# Mutating an antibody Fv against a Variovorax DUF3297 protein

The target is a DUF3297 family protein from an unclassified Variovorax, possibly just one domain of it. Its binding site spans strands, loops and a short helix, mixing hydrophobic side chains with charged ones.

Target sequence: MNDSTTRPDLPDHLSIDPRSAHHVAAVFEHDIGIRFNGKDRADVEEYCVSEGWIKVPAGKTLDRKGKPLMLKLKGKVEAFYR

Starting Fv: VH: QVQLKQSGPGLVQPSQSLSITCTVSGFPLSGYHVHWVRQSPGKGLEWLGVIWADGSTSYNTPFTSRLSINKDNSKSQVFFKMNSLQSNDTAIYYCARAFSSMVRAMAYWGQGTLVTVSA VL: DILLTQSPVILSVSPGERVSFSCRASQSVSYRLHWYQQRTNGSPRLLIKYAVLLQSGIPSRFSGSGSGTDFTLSINSVESEDIADYYCQQLNYYTSTFGAGTKLELK

The predicted pose of the binder on its target:
């Protein structure tokens, strides 16, 4: 039981931001799927399963510094490898 | 394994409509976004648009009036159509998929379709 | 649109040398900057994602750094197979732009 089932466990809290304390580079070598309230999402940049939220861009909306506005959405989060 | 295969050897009738089929394998098309990018000597790499997993589309502003992207999830095919080609539309056209849901960098690319449009 | 300015246009180096590619954004893209290699007659090949993350299967001599507006791709010891064009890309959820590219050639 050593290879095909040994991908690192997905953490409870994960961020794609390399500067985040919740960044885990090894898991990003794999295809991570996120479901939010039962629906697949492909815009998730950060999640926490136990606290029940995801962070996503607010579409084309920018903040006052010209950066994409990020939304924190509360709900049921499932993270899994595809 | 993830693969994107584009139709044609890529030579098309100038001044008409361009149609390219991107046939995907190794993943369900209903769960992923597929982008279209072209490459020309004059403008380099240029993002054209995307068909989202849910079937909605977003197009780069200059192309909104003449670009149409559709798909058939059951056939694993994405259909790119662009009308009213001009000589400056000569380029290599690519379809591309992001690496994963969280990693949106374009890790999987089609082989490209060369499109030549006479002046 | 966010303009990405790559410099220099051409890099000429000897095998084994260290080389760096610059990409500068007209406004902050935070970490959402990716690097691609394109060899003659090939499709773009993803090298670095999110400014600093090495893509699986890419040799460790490639690395990326930077955030915000200034980004660098580096090859710590150039090999002949690295002859190619190199592009940076910003990609947010709804738009994307590419730099004009830097050509790497060997002396």

All structures and binding outcomes here are predictions from modeled interfaces, with nothing measured. Numbering is sequential along each chain. Antibody residues are marked VH or VL, and unmarked residues are the target's. Each mutant is compared with the parent, the best design so far.

## 1. VH methionine 102 to lysine

Predicted affinity falls sharply. In CDR-H3, the methionine lies against Phe28, Ile34, Val44, Glu45 and Tyr47. Lysine abandons this largely hydrophobic patch to hydrogen bond with the Arg41 and Ala42 backbone, probably because its charge is costly to bury.

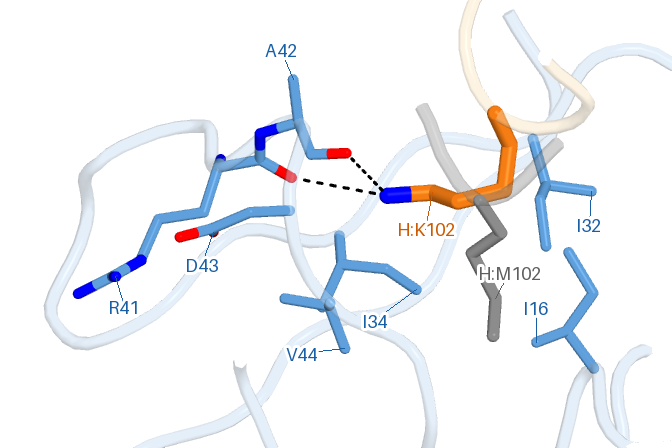
VH methionine 102 (gray) to lysine (orange), with target residues including Ile34, Arg41, Ala42 and Val44 in blue. Each close-up shows one of several predicted models, with close polar atoms joined by dashes; only those that persist from model to model count as bonds in the text.

## 2. VH serine 100 to asparagine

Computed binding holds steady. Asparagine keeps this CDR-H3 position's contact with Asp31, reaches Ile32 and hydrogen bonds to the His30 backbone. The additions bring no clear benefit, so the serine stays.

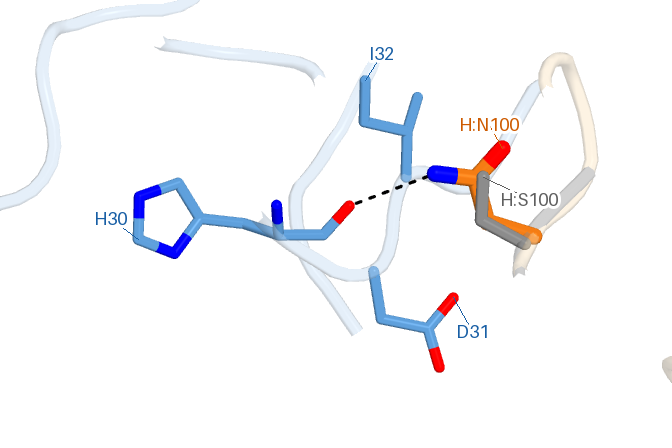
VH serine 100 to asparagine, beside His30, Asp31 and Ile32.

## 3. VH tyrosine 32 to histidine, VL tyrosine 31 to lysine

The calculation strongly disfavors this pair of CDR1 mutations. The histidine loses the VH tyrosine's hydrogen bonds to Asp31 and Arg82. The lysine keeps Pro18 but gives up Ile16, Asp17 and a hydrogen bond to Glu45. Either loss could be responsible.

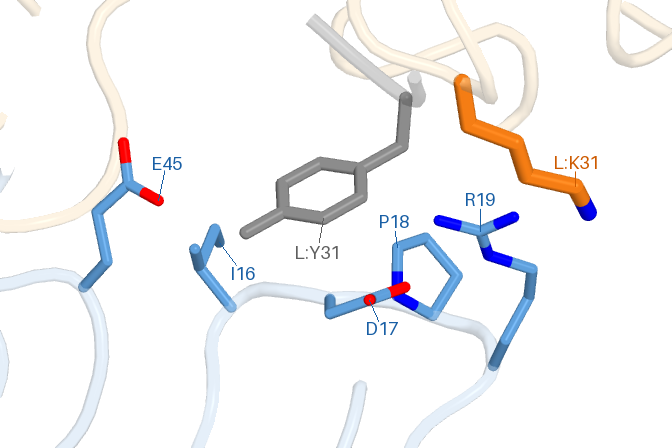
VL tyrosine 31 to lysine, near Asp17, Pro18 and Glu45.

## 4. VH serine 101 to alanine

Predicted affinity rises, and this mutant becomes the parent. Serine rests on Ala42, whereas alanine sits against Gly33 and makes backbone-to-backbone hydrogen bonds with Ile32, Asp43 and Val44. Next door, VH Met102 gains Leu14 and Ile32. Dropping the hydroxyl seems to let CDR-H3 settle closer to the target's main chain.

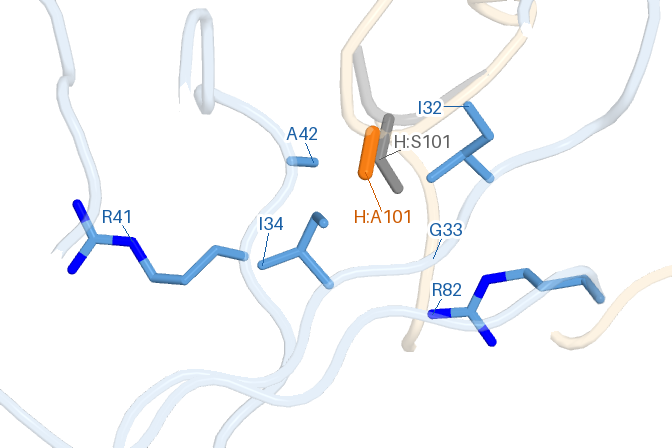
VH serine 101 to alanine, with Ile32, Gly33 and Ala42.

## 5. VH arginine 104 to isoleucine, VL tyrosine 31 to leucine

Computed binding goes down steeply. The CDR-H3 arginine leans on Asp43, while isoleucine only grazes Ala42. Leucine holds Pro18 but loses Asp17 and the Glu45 hydrogen bond. Both put plain hydrocarbon beside acidic residues, a plausible mismatch, though their effects can't be separated.

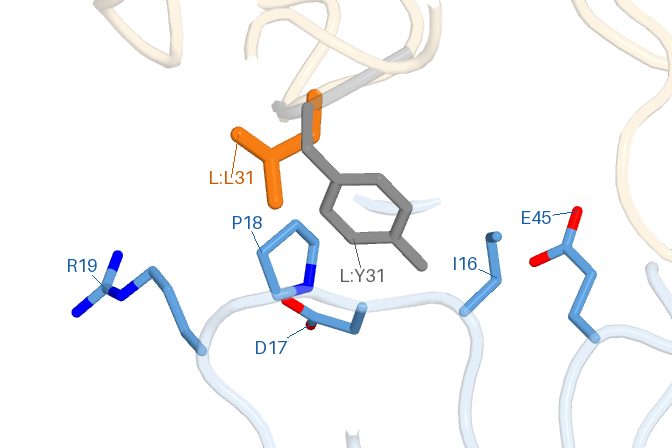
VL tyrosine 31 to leucine, alongside Asp17, Pro18 and Glu45.

## 6. VH phenylalanine 99 to isoleucine, VL valine 52 to isoleucine

This mutant is disfavored by the calculation. In CDR-H3, the phenylalanine ring covers Glu29 and His30, but isoleucine merely brushes Asp31, and the VH Arg97 salt bridge to Asp31 disappears. VL position 52 touches Pro18 either way, making the VH mutation the likelier cause.

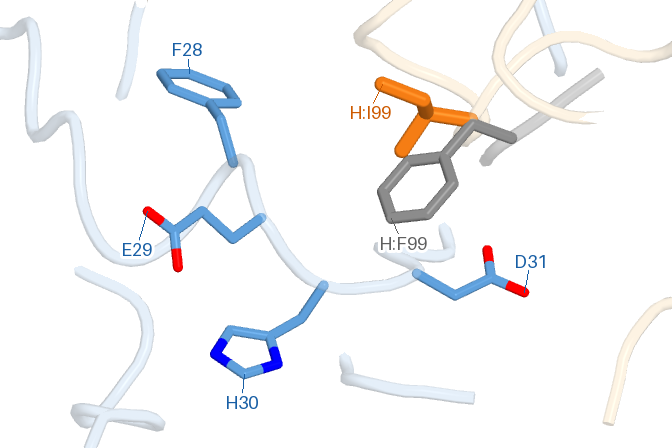
VH phenylalanine 99 to isoleucine, by Glu29, His30 and Asp31.

## 7. VL leucine 53 to phenylalanine

Predicted affinity drops a long way. This CDR-L2 leucine fits against His23 and Ala25, and phenylalanine retains only Ala25. VH Ala101 also loses its bond to Val44, suggesting that the bulkier ring shifts the wider interface.

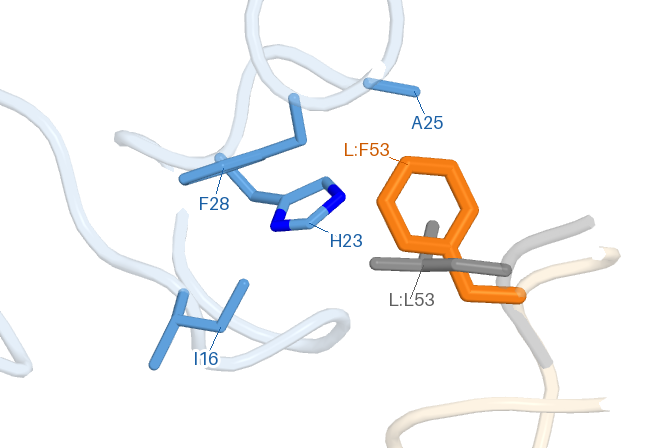
VL leucine 53 to phenylalanine, near His23, Ala25 and Phe28.

## 8. VH histidine 33 to asparagine, VH alanine 101 to threonine

Computed binding goes down. In CDR-H1, asparagine preserves the histidine's hydrogen bond to the Ala42 backbone, though not its packing. Threonine bonds to the Ile32 backbone but loses alanine's links to Asp43 and Val44. Its branched side chain may be too large here, although neither mutation is tested alone.

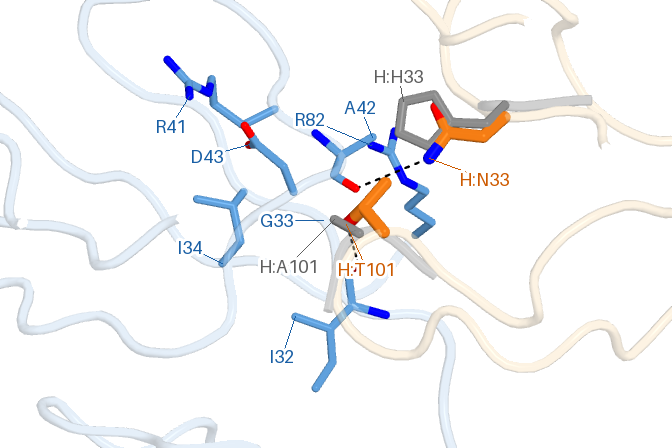
VH histidine 33 to asparagine and alanine 101 to threonine, with Ile32, Ala42 and Asp43.

## 9. VH serine 100 to histidine, VL tyrosine 31 to asparagine

The pair is heavily disfavored by the calculation. Histidine keeps Asp31 and adds Ile32, while VH Met102 loses Ile32. Asparagine touches only Pro18, apparently too short to replace the tyrosine at Asp17 and Glu45. Both mutations may contribute.

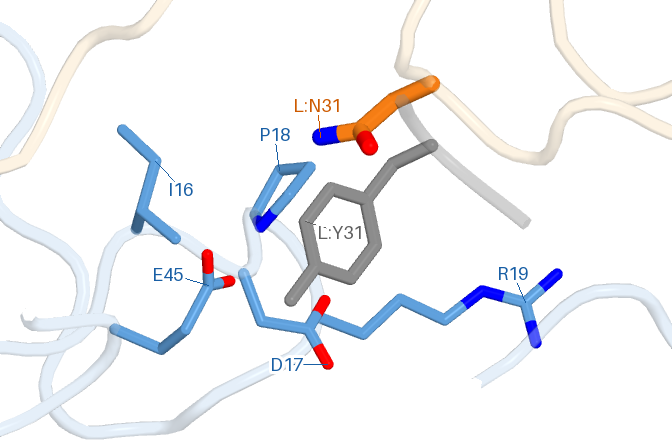
VL tyrosine 31 to asparagine, with Asp17, Pro18 and Glu45.

## 10. VH tyrosine 32 to tryptophan, VL tyrosine 31 to arginine

Here predicted affinity falls markedly. Tryptophan lies on Ala42 and Arg82 but lacks the VH tyrosine's hydrogen bond to Asp31. Arginine might seem suited to Asp17 or Glu45, yet it contacts only Pro18, so a nearby opposite charge doesn't guarantee a salt bridge.

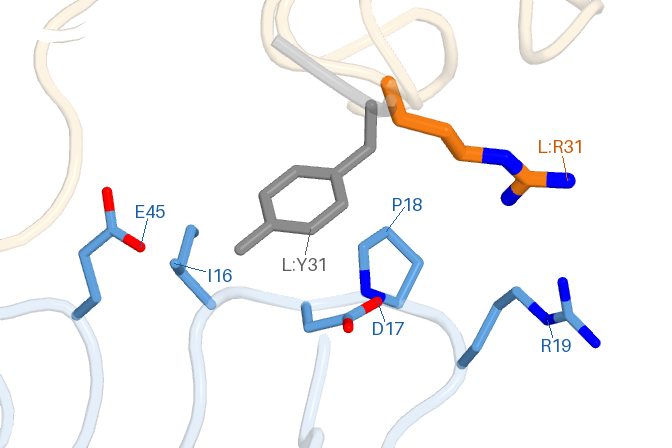
VL tyrosine 31 to arginine, near Asp17, Pro18 and Glu45.

## 11. VL tyrosine 93 to tryptophan

The calculation has no real preference, and the parent stays. The larger CDR-L3 ring keeps Pro57 and adds Asp43, while VH Met102 loses Ile32. Extra aromatic surface appears to buy little here.

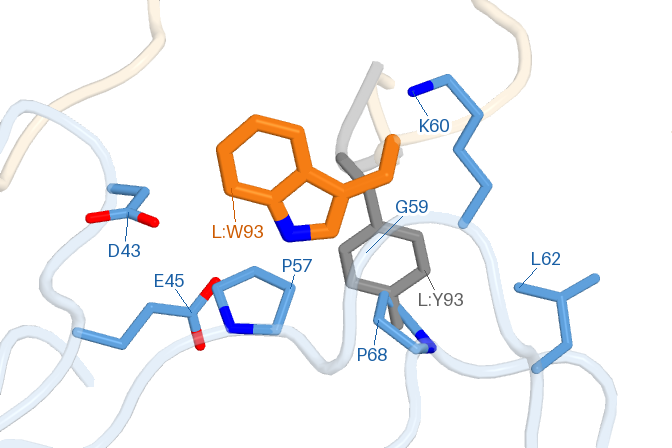
VL tyrosine 93 to tryptophan, beside Asp43 and Pro57.

## 12. VH phenylalanine 99 to tyrosine, VL tyrosine 50 to methionine

Computed binding goes far down. The new tyrosine hydrogen bonds to the backbone of Phe28, Glu29 and His30, while framework VL Lys49 loses its bond to Phe28. In CDR-L2, methionine still touches Ile16. These contacts don't explain so large a drop.

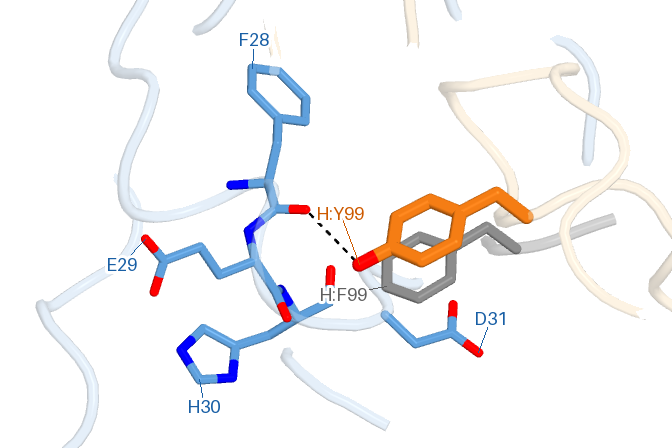
VH phenylalanine 99 to tyrosine, with Phe28, Glu29 and His30.

## 13. VH tyrosine 32 to leucine, VL tyrosine 50 to tryptophan

Predicted affinity is essentially unchanged, so neither mutation is kept. Leucine loses Asp31 and barely reaches Arg82. Tryptophan keeps Ile16, bonds to its backbone and spreads onto Pro18 and Glu45. A VL gain may be offsetting a VH loss, or both may be neutral.

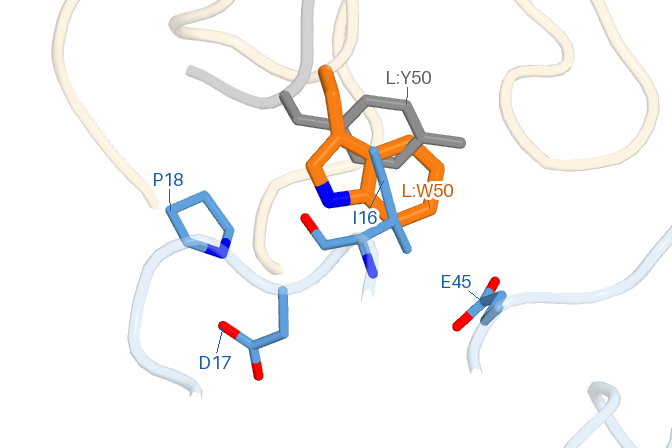
VL tyrosine 50 to tryptophan, against Ile16, Pro18 and Glu45.

## 14. VH glycine 31 to serine, VH histidine 33 to asparagine

The calculation favors this mutant, which becomes the parent. Glycine has no stable contact, whereas serine's hydroxyl can donate a hydrogen bond, and one forms with Asp40. Asparagine maintains the Ala42 backbone bond, and VL Ser28 picks up Lys65. The Asp40 bond is an appealing explanation, but the credit belongs to the pair.

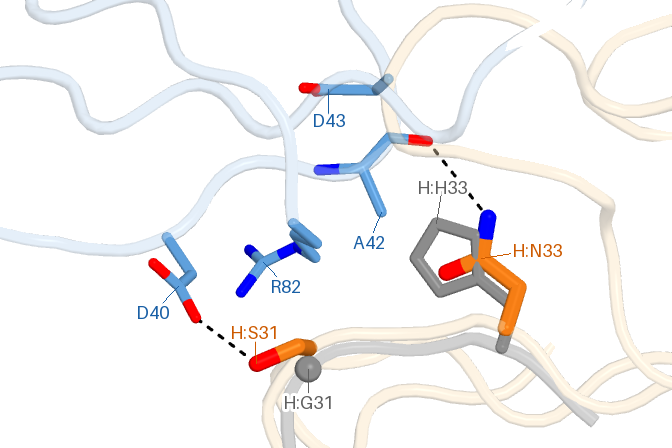
VH glycine 31 to serine and histidine 33 to asparagine, near Asp40 and Ala42.

## 15. VL tyrosine 93 to alanine

Computed binding stays level, and the tyrosine is retained. Alanine still touches Pro57 but loses Asp43, and VL Tyr31 loses its Glu45 hydrogen bond. With tryptophan also neutral, size seems unimportant at this position.

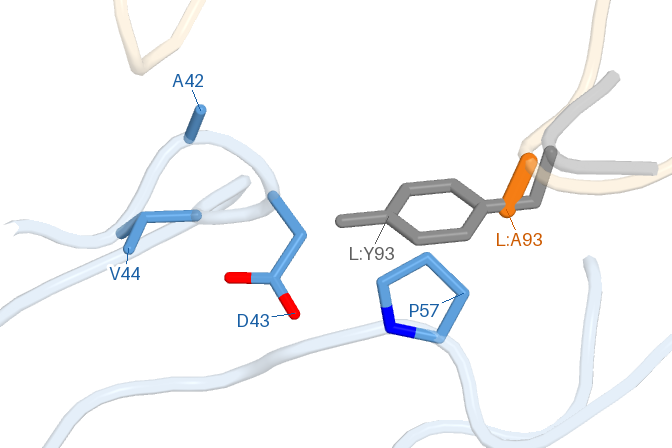
VL tyrosine 93 to alanine, with Asp43 and Pro57.

## 16. VL arginine 32 to lysine

Predicted affinity hardly moves, leaving the parent in place. Lysine preserves this CDR-L1 salt bridge to Glu45 but drops Pro68, so the charge may be what counts. VL Tyr31 again loses its Glu45 bond, suggesting that its value lies more in the ring.

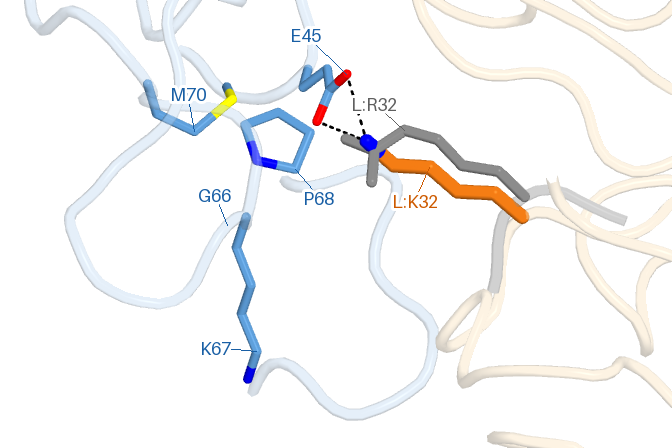
VL arginine 32 to lysine, beside Glu45 and Pro68.

## 17. VH serine 100 to valine, VL serine 28 to glycine

This combination is strongly disfavored by the calculation. Valine trades Ile32 for Arg82, and neighboring VH Phe99 comes off Glu29 and His30, perhaps because branching distorts the loop. In CDR-L1, glycine gives up the serine's packing and backbone hydrogen bond with Lys65.

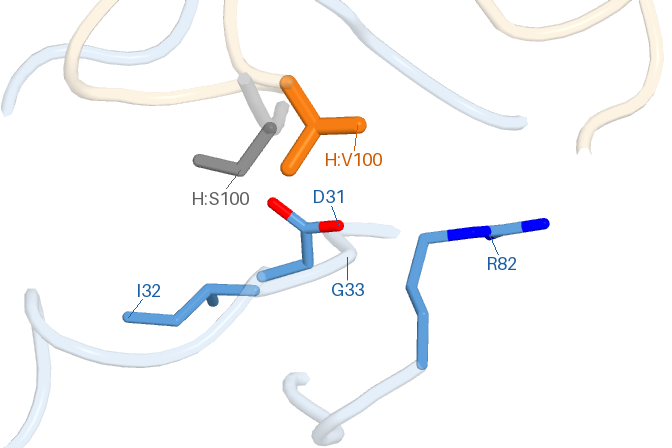
VH serine 100 to valine, among Asp31, Ile32 and Arg82.

## 18. VL serine 28 to glycine

Computed binding is about the same, and the parent stands. Glycine only skims Lys65 and Gly66, so the serine's hydrogen bond looks dispensable. That points to the valine as the main problem in mutant 17.

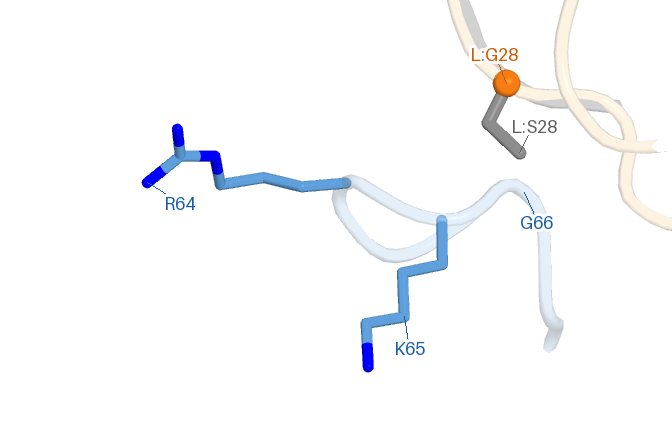
VL serine 28 to glycine, next to Lys65 and Gly66.

## What the predictions favor

The best design is mutant 14, carrying VH Ser31, Asn33 and Ala101. Its predicted affinity is far above the starting Fv's, and its interface is modeled with confidence.

Final Fv: VH: QVQLKQSGPGLVQPSQSLSITCTVSGFPLSSYNVHWVRQSPGKGLEWLGVIWADGSTSYNTPFTSRLSINKDNSKSQVFFKMNSLQSNDTAIYYCARAFSAMVRAMAYWGQGTLVTVSA VL: DILLTQSPVILSVSPGERVSFSCRASQSVSYRLHWYQQRTNGSPRLLIKYAVLLQSGIPSRFSGSGSGTDFTLSINSVESEDIADYYCQQLNYYTSTFGAGTKLELK

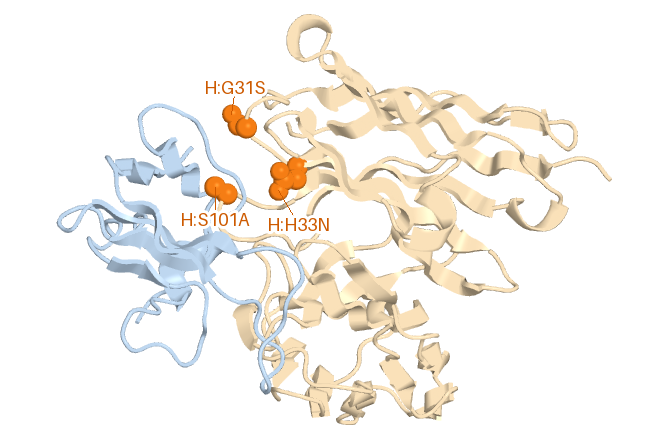
The final complex, with the target pale blue, the binder pale orange and the mutated side chains as orange spheres.

The predictions favor a closely seated CDR-H3, with a small alanine at VH 101 for backbone pairing with Ile32 and Val44, and a hydrophobic methionine at VH 102 against Leu14, Phe28, Ile34 and Tyr47. VH 100 accepts polar serine or asparagine, and VL 53 prefers leucine to phenylalanine.

Around that core, they favor small polar residues at VH 31 and 33, as a pair, for Asp40 and Ala42. The best design also meets Asp31 with VH Tyr32 and Arg97, and Glu45 with VH Arg104 and VL Arg32, where lysine serves equally. VL Tyr31 and VH Phe99 look worth keeping, since every mutant replacing either is disfavored, though always alongside a second mutation. VL 28 and 93 are forgiving.

Avoid lysine at VH 102, extra bulk at VL 53 and probably branched side chains at VH 100 and 101. Added hydrogen bonds alone are no assurance of higher predicted affinity.